The target was a Nif11 domain-containing protein from Synechococcales.

Target sequence: MGKKCTKYEKEKRILQFVQMLSKGAVNSELIRYAADEWGIGKRQAEDYLAEARQVVIDDVNHDRKVVVAEMVHMMKAVMKEGFRTGQLNSVIGAANTLSRVAKL

Starting antibody Fv, numbered sequentially along each chain: VH: EVQLQQSGPELVRPGASMKISCKASGYRSRYFFMNWVKQSHGKNLEWIGLISPLRGFISYNQKFKGKATLTVDKSSSTAYMELLSLTSEDSAVYYCARLNVLPGGFTYFDYWGQGTTLTVSS VL: QAVVTQESALTTSPGETVTLTCRSSTGAITEDTDVNWVQEKPDHLFTGLIGGTNNRVPGVPARFSGSLIGDKAALTITGAQTEDEAIYFCALLLDDHTVFGGGTKLTVL

Computed backbone of the complex, before any changes:
């Protein structure tokens, strides 16, 4: 049925759930997969799912923060250059982008 | 497109320490196990250890406990191996190798770094 | 502690089918054993070929297949090509530990 659940086996199971979540799997698919593949019940599958979701959430939040920081940096550079060269449409465009990113 | 880029070759003195980096690029945010492998005399492969960024799981070959230390920086997608108290027997090529998971708890190595040559001069 | 044994060298010709084997000192290799095959080409070029005994890594040519033969794992190259001249390692992934075989040098003449 299922393999012995060592600490390493648990790491592999959580990674499989992370991969399935990032491909759009829903809870019922994951619970069925865990029952079929590992012979575990709904409660334990939900515990794994909670851990896997936190990994995905943390990864998505990191990506979002990096993208926002890069966009702010780039837009400030565009505004600086636009002022220096008199390209006011570029300055206005960058300011609008910054306002949207900062929720102003 | 996925690449594992290791730090360059090193020439070090006996007794020194050194750290090899392995930067993963060309993929979206995916978690994977990273293995480190020693190749001696252009032939023999010895597994050094495995590290997972998920929950801090690390496993070492007993022969390398106290010699090697594995770490990971998730924000830069870089794994590190530090080798301590180097001797001429540590002269080898070192690889990082990515391990993916299959159904049934099976795994496969997919991408390997280009290798880092370590020469410990006498 | 497991010792993984492979043929030291094999010779084949282009178009021939060749089979490399992998044996464990601690017992039979079974369908529950996680066997990997890795290719090393000149200049330290490593590529994963097979995992989970018979699962081809994406992008690996179909002429490579993995199987069990008796109590051993096997890598079969059906219709060997000259670029298949390389060293082939099997690896047993025993829980969180990996044990490599000594490697088989395949020569294609």
């Amino acid at each position: 049925m299922g393999k012995k659940c060592t600490k390493y086996e648990k790491e592999k199971r959580i990674l499989q759930f992370v991969q399935m979540l990032s491909k759009g799997a829903v809870n019922s698919e994951l619970i069925r997969y865990a029952a079929d593949e590992w012979g575990i019940g709904k409660r334990q599958a939900e515990d794994y799912l909670a851990e896997a979701r936190q990994v995905v959430i943390d990864d998505v939040n990191h990506d979002r923060k990096v993208v926002v920081a890069e966009m702010v940096h780039m837009m400030k550079a565009v505004m600086k250059e636009g002022f220096r060269t008199g390209q006011l449409n570029s300055v206005i465009g960058a300011a609008n982008t910054l306002s949207r990113v900062a929720k102003l | 497109e996925v690449q594992l880029q290791q730090s360059g070759p090193e020439l070090v003195r006996p007794g020194a320490s050194m750290k090899i980096s392995c930067k993963a690029s060309g993929y979206r945010s995916r978690y994977f196990f990273m293995n480190w492998v020693k190749q001696s005399h252009g032939k023999n492969l010895e597994w050094i250890g495995l590290i997972s960024p998920l929950r801090g799981f690390i496993s070492y070959n007993q022969k390398f406990k106290g010699k090697a230390t594995l770490t990971v920086d998730k924000s830069s997608s870089t794994a590190y191996m530090e080798l301590l108290s180097l001797t001429s027997e540590d002269s080898a090529v070192y690889y990082c190798a990515r391990l993916n998971v299959l159904p049934g708890g099976f795994t496969y190595f997919d991408y390997w770094g280009q290798g880092t040559t370590l020469t410990v001069s006498s | 502690q497991a010792v993984v044994t492979q043929e030291s060298a094999l010779t084949t010709s282009p178009g021939e089918t060749v089979t490399l084997t992998c044996r464990s000192s601690t017992g039979a290799i079974t369908e529950d054993t996680d066997v990997n095959w890795v290719q090393e080409k000149p200049d330290h070029l490593f590529t994963g070929l097979i995992g989970g005994t018979n699962n081809r890594v994406p992008g690996v040519p179909a002429r490579f297949s993995g199987s069990l033969i008796g109590d051993k794992a096997a890598l079969t190259i059906t219709g060997a090509q000259t670029e298949d001249e390389a060293i082939y390692f099997c690896a047993l992934l025993l829980d969180d530990h990996t044990v490599f075989g000594g490697g088989t040098k395949l020569t294609v003449l």

The structures and effects described here come from a structural model, so they are plausible predictions that no measurement has verified.

## Step 1: heavy 31 and 57

With heavy Y31->F + heavy F57->Q, the binder was predicted to bind much less avidly. In CDR-H2, F57 had lain against target K7, Y8 and E11, whereas glutamine reached only K7. In CDR-H1, residue 31 traded target V18 for L15, V55 and D59. Losing the ring beside Y8 was a plausible cost, though either mutation could have been responsible.

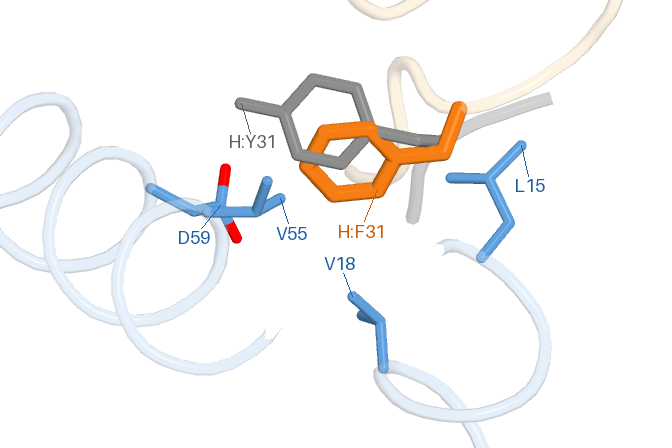
Heavy Y31->F with target L15, V18, V55 and D59, showing the old side chain in gray, the new in orange and target residues in blue. The close-ups each come from a single predicted structure, whose polar contacts are dashed; some don't hold up in repeat predictions, and the text doesn't count them.

## Step 2: heavy 57 and 103

After heavy F57->W + heavy P103->G, predicted binding was about as before. Tryptophan kept an aromatic face against target K7 and Y8 and hydrogen-bonded to E11. In CDR-H3, proline had only grazed target Q16 and Y33, and glycine made a backbone hydrogen bond to Q16. Heavy L50 and V101 lost some packing, perhaps offsetting those bonds. Neither mutation was kept.

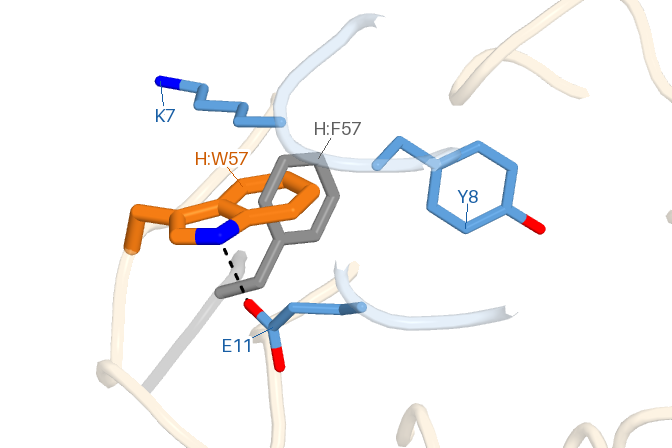
Heavy F57->W with target K7, Y8 and E11.

## Step 3: light 98

Light T98->W, compared with the baseline, was predicted to enhance affinity. This CDR-L3 threonine had made no consistent contact, and even tryptophan only brushed target Y8. Its neighbours changed more: light L93 settled against Y8 as light D95 left it, and light D96 took over the hydrogen bond to target T6. I would infer that the bulky ring helped indirectly, by rearranging the loop. This design became the baseline.

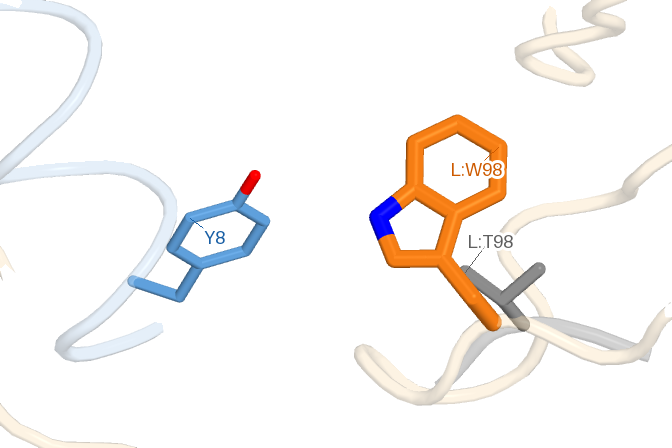
Light T98->W with target Y8.

## Step 4: heavy 32 and 103

With heavy F32->H + heavy P103->L, the binder was expected to bind much as it had. Residue 32, in CDR-H1, skimmed target L15 with either ring. Leucine at 103 reached target M20 and Y33, suitable partners for a nonpolar side chain, but elsewhere heavy L54 lost target D59 and heavy K74 lost a backbone hydrogen bond to H62. The pair was not carried forward.

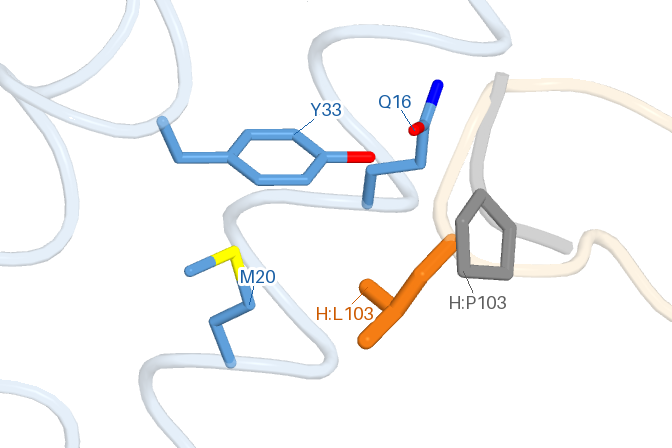
Heavy P103->L with target Q16, M20 and Y33.

## Step 5: heavy 57 and 100

After heavy F57->I + heavy N100->L, modelled binding was far looser. Isoleucine still met target K7 and E11 but no longer Y8, suggesting that a branched aliphatic group could not stand in for a flat ring. Residue 100 had no stable contact with the target in either form, although an effect on the shape of CDR-H3 could not be excluded.

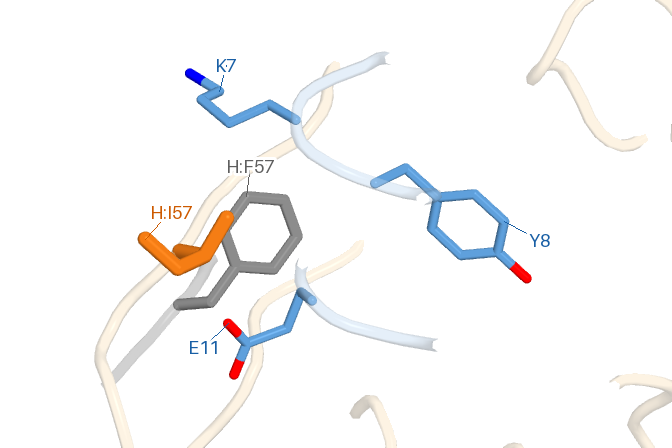
Heavy F57->I with target K7, Y8 and E11.

## Step 6: heavy 55 and light 96

Heavy R55->L + light D96->E was predicted to reduce affinity sharply. R55, in CDR-H2, had formed salt bridges with target E11 and E51. Leucine preserved its packing on E11, I14 and V55, added L15 and removed a like charge near K10, but could not pair with the acids. Light E96 held on to target T6 while losing Y8. The salt bridges looked like the larger loss, though the two mutations were not separated.

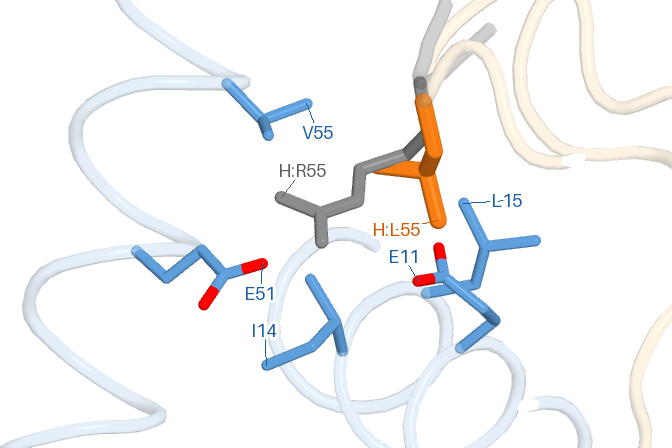
Heavy R55->L with target E11, I14, L15, E51 and V55.

## Step 7: heavy 54 and 103

With heavy L54->R + heavy P103->L, the binder was predicted to bind more avidly. L54, in CDR-H2, had rested on target V55 and D59, a nonpolar group against an acid. Arginine kept V55 and formed a salt bridge with D59. L103 lay across target Q16, Q19 and M20, and heavy G104 gained a backbone hydrogen bond to Q16. The neutral result in step 4 pointed toward the arginine, but L103 had sat differently there and might have contributed here. Both entered the baseline.

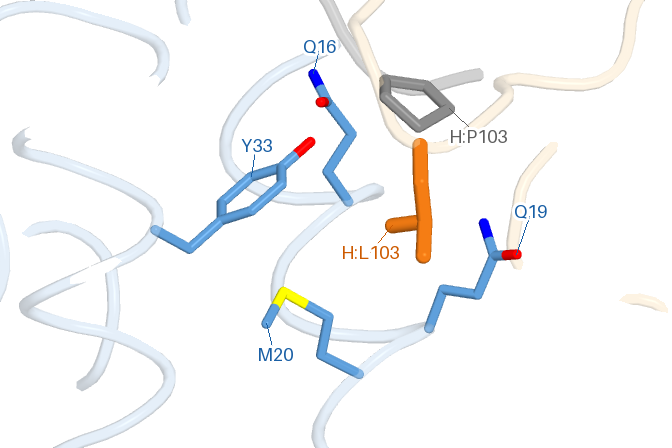
Heavy P103->L with target Q16, Q19, M20 and Y33.

## Step 8: heavy 57 and light 93

After heavy F57->I + light L93->W, the binder was expected to bind far more loosely. I57 retained only target K7, giving up Y8 and E11, and nearby heavy R55 lost packing on I14 and E51. Light 93 packed against Y8 whether leucine or tryptophan. Isoleucine at 57 had now accompanied a large drop with different partner mutations, making it the likelier cause.

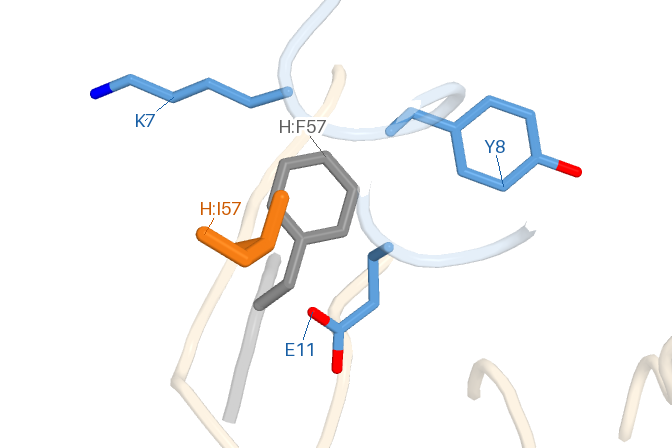
Heavy F57->I with target K7, Y8 and E11.

## Step 9: heavy 32 and 107

Heavy F32->H + heavy T107->P was predicted to lower affinity relative to the baseline. H32 again hardly met target L15. Proline packed on target K12, which threonine had merely brushed, and heavy R28 gained a salt bridge to D63. However, heavy G104 and G105 lost their backbone hydrogen bonds to target Q16, while heavy L102 picked one up. Proline restricts the backbone and may have bent CDR-H3 into a poorer fit.

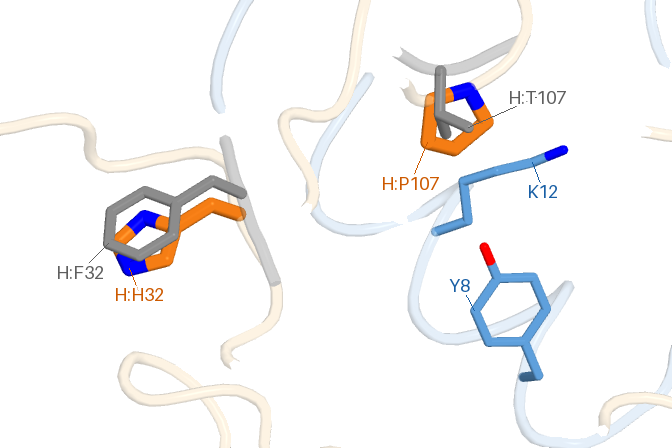
Heavy T107->P and heavy F32->H with target Y8 and K12.

## Step 10: heavy 105 and light 93

With heavy G105->N + light L93->W, modelled binding was essentially unchanged. G105 had hydrogen-bonded through its backbone to target K12 and Q16. Asparagine gave up the K12 bond but offered its amide to E9 and Q16. W93 stayed on target Y8, while light D96 lost that contact and its hydrogen bond to T6. Gains and losses apparently balanced, and the baseline stood.

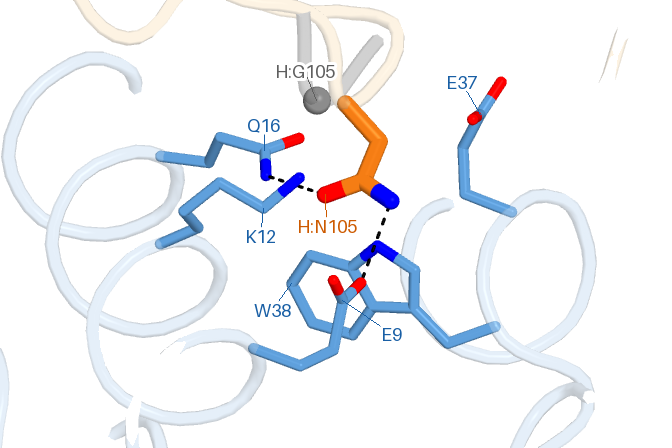
Heavy G105->N with target E9, K12, Q16, E37 and W38.

## Step 11: heavy 33 and light 32

After heavy F33->E + light D32->W, predicted binding was much weaker. F33, in CDR-H1, had fitted against target Y8, E11, K12 and L15. Glutamate hydrogen-bonded to Y8 and still touched L15, but lost E11 and K12; a carboxylate probably suited this largely greasy spot near E11 poorly. In CDR-L1, W32 spread over target M1, G2 and K3, where aspartate had only grazed K3, without rescuing the pair.

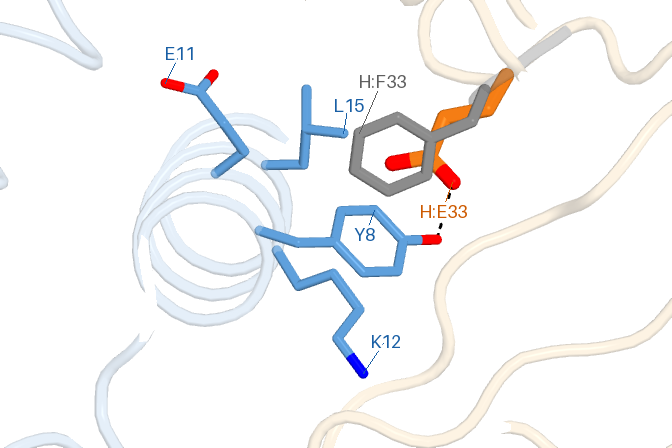
Heavy F33->E with target Y8, E11, K12 and L15.

## Step 12: heavy 31 and 32, light 93

Heavy Y31->W + heavy F32->H + light L93->W, set against the baseline, was predicted to improve affinity. Y31 had packed on target V18 and Q19, and the broader indole spanned L15, Q19 and S22 along the helix. H32 remained marginal, W93 stayed against target Y8, and heavy R28 formed a salt bridge with D63, while light D96 let go of T6 and Y8. W31 was the tempting explanation, since the other mutations had appeared earlier without a gain, but it was never tested alone. All three were carried forward.

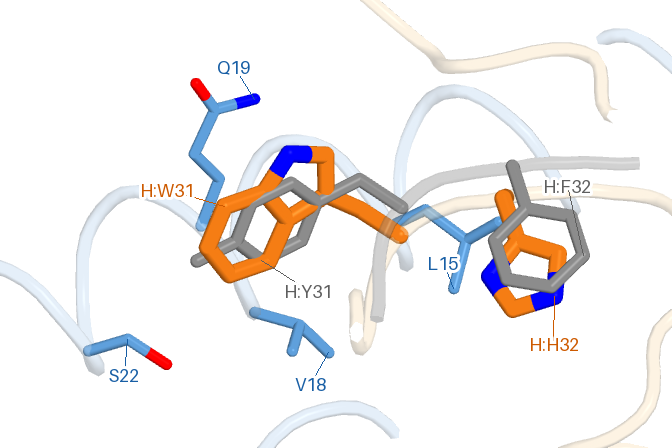
Heavy Y31->W and heavy F32->H with target L15, V18, Q19 and S22.

## Step 13: heavy 101

With heavy V101->N, the binder was predicted to bind far less avidly. This CDR-H3 valine had nestled against target K12, L15 and Q16, with a backbone hydrogen bond to Q19. Asparagine engaged only K12, packing on it and bonding to its backbone, and heavy L103 slipped off Q19. The new polar bond evidently did not repay the loss of a compact nonpolar fit.

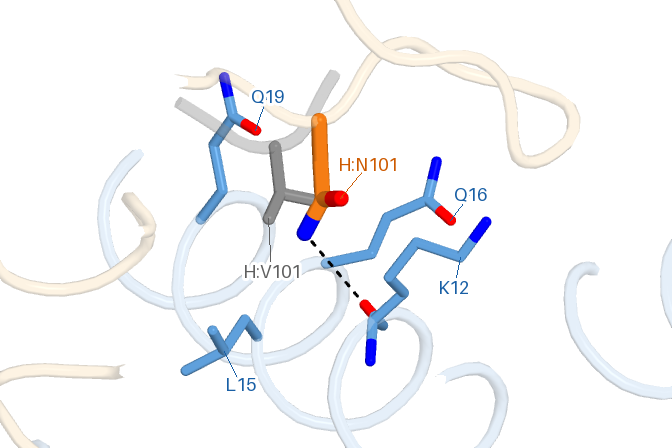
Heavy V101->N with target K12, L15, Q16 and Q19.

## Step 14: heavy 50

After heavy L50->S, binding was expected to be much looser. L50, at the base of CDR-H2, had packed on target Y8. The serine variant could not be placed reliably on the target, so its contacts offered no explanation. A small polar residue may have left a gap beside Y8 or undermined the surrounding loops.

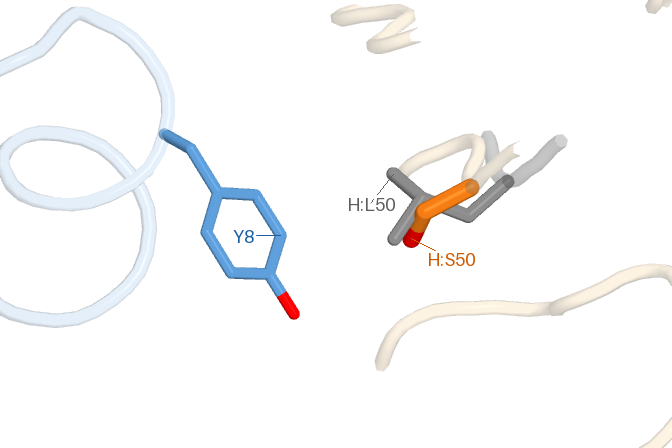
Heavy L50->S with target Y8.

## Step 15: heavy 57

Heavy F57->R was predicted to weaken affinity compared with the baseline. Arginine formed a salt bridge with target E11 but abandoned K7 and Y8, and heavy R28 lost its bridge to D63. This lone mutation supported the earlier pattern: tryptophan had kept Y8 in a design that held level, whereas glutamine, isoleucine and arginine had lost it in designs that fell back.

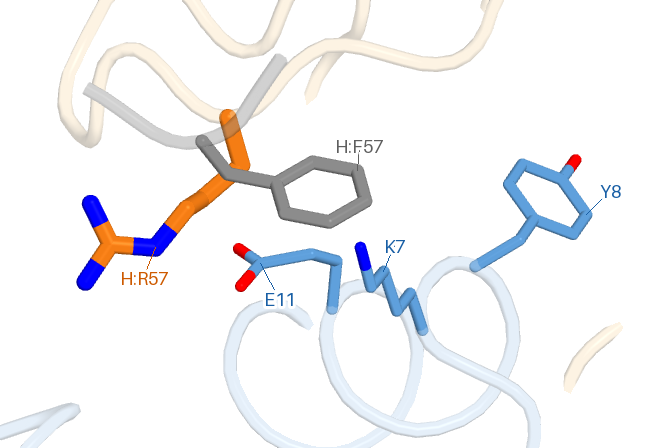
Heavy F57->R with target K7, Y8 and E11.

## The resulting design

The best design was that of step 12, carrying heavy Y31->W + F32->H + L54->R + P103->L and light L93->W + T98->W. It was predicted to bind far better than the starting antibody, with a confidently modelled interface.

Final sequence: VH: EVQLQQSGPELVRPGASMKISCKASGYRSRWHFMNWVKQSHGKNLEWIGLISPRRGFISYNQKFKGKATLTVDKSSSTAYMELLSLTSEDSAVYYCARLNVLLGGFTYFDYWGQGTTLTVSS VL: QAVVTQESALTTSPGETVTLTCRSSTGAITEDTDVNWVQEKPDHLFTGLIGGTNNRVPGVPARFSGSLIGDKAALTITGAQTEDEAIYFCALWLDDHWVFGGGTKLTVL

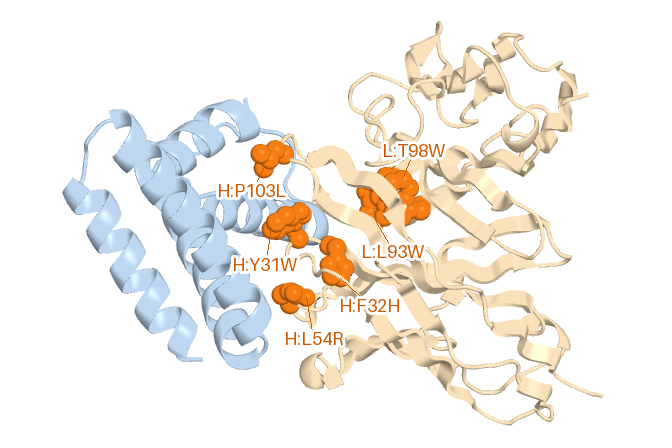
The final complex, with the target in pale blue, the binder in pale orange and side chains that differ from the start as orange spheres.

## What the target wanted

The predictions favored nonpolar packing along the target helix running from K7 to S22, carried mostly by the heavy chain. Around target Y8, that meant aromatic rings at heavy 33 and 57 and leucine at heavy 50, with tryptophans at light 93 and 98 in the best design. Farther along, it meant a compact hydrophobe at heavy 101 against K12, L15 and Q16, with room for tryptophan at heavy 31 and leucine at heavy 103.

Beside that surface, the predictions favored arginines facing the target's acids: heavy R55 with E11 and E51, heavy R54 and R30 with D59, and heavy R28 with D59 and D63. The backbone of heavy G104 and G105 supplied hydrogen bonds to Q16.

They disfavored polar replacements at heavy 50 and 101 and giving up the ring at heavy 57, even for a salt bridge. On the less direct evidence of paired mutations, they also argued against an acid at heavy 33, removing the charge at heavy 55 and a proline at heavy 107.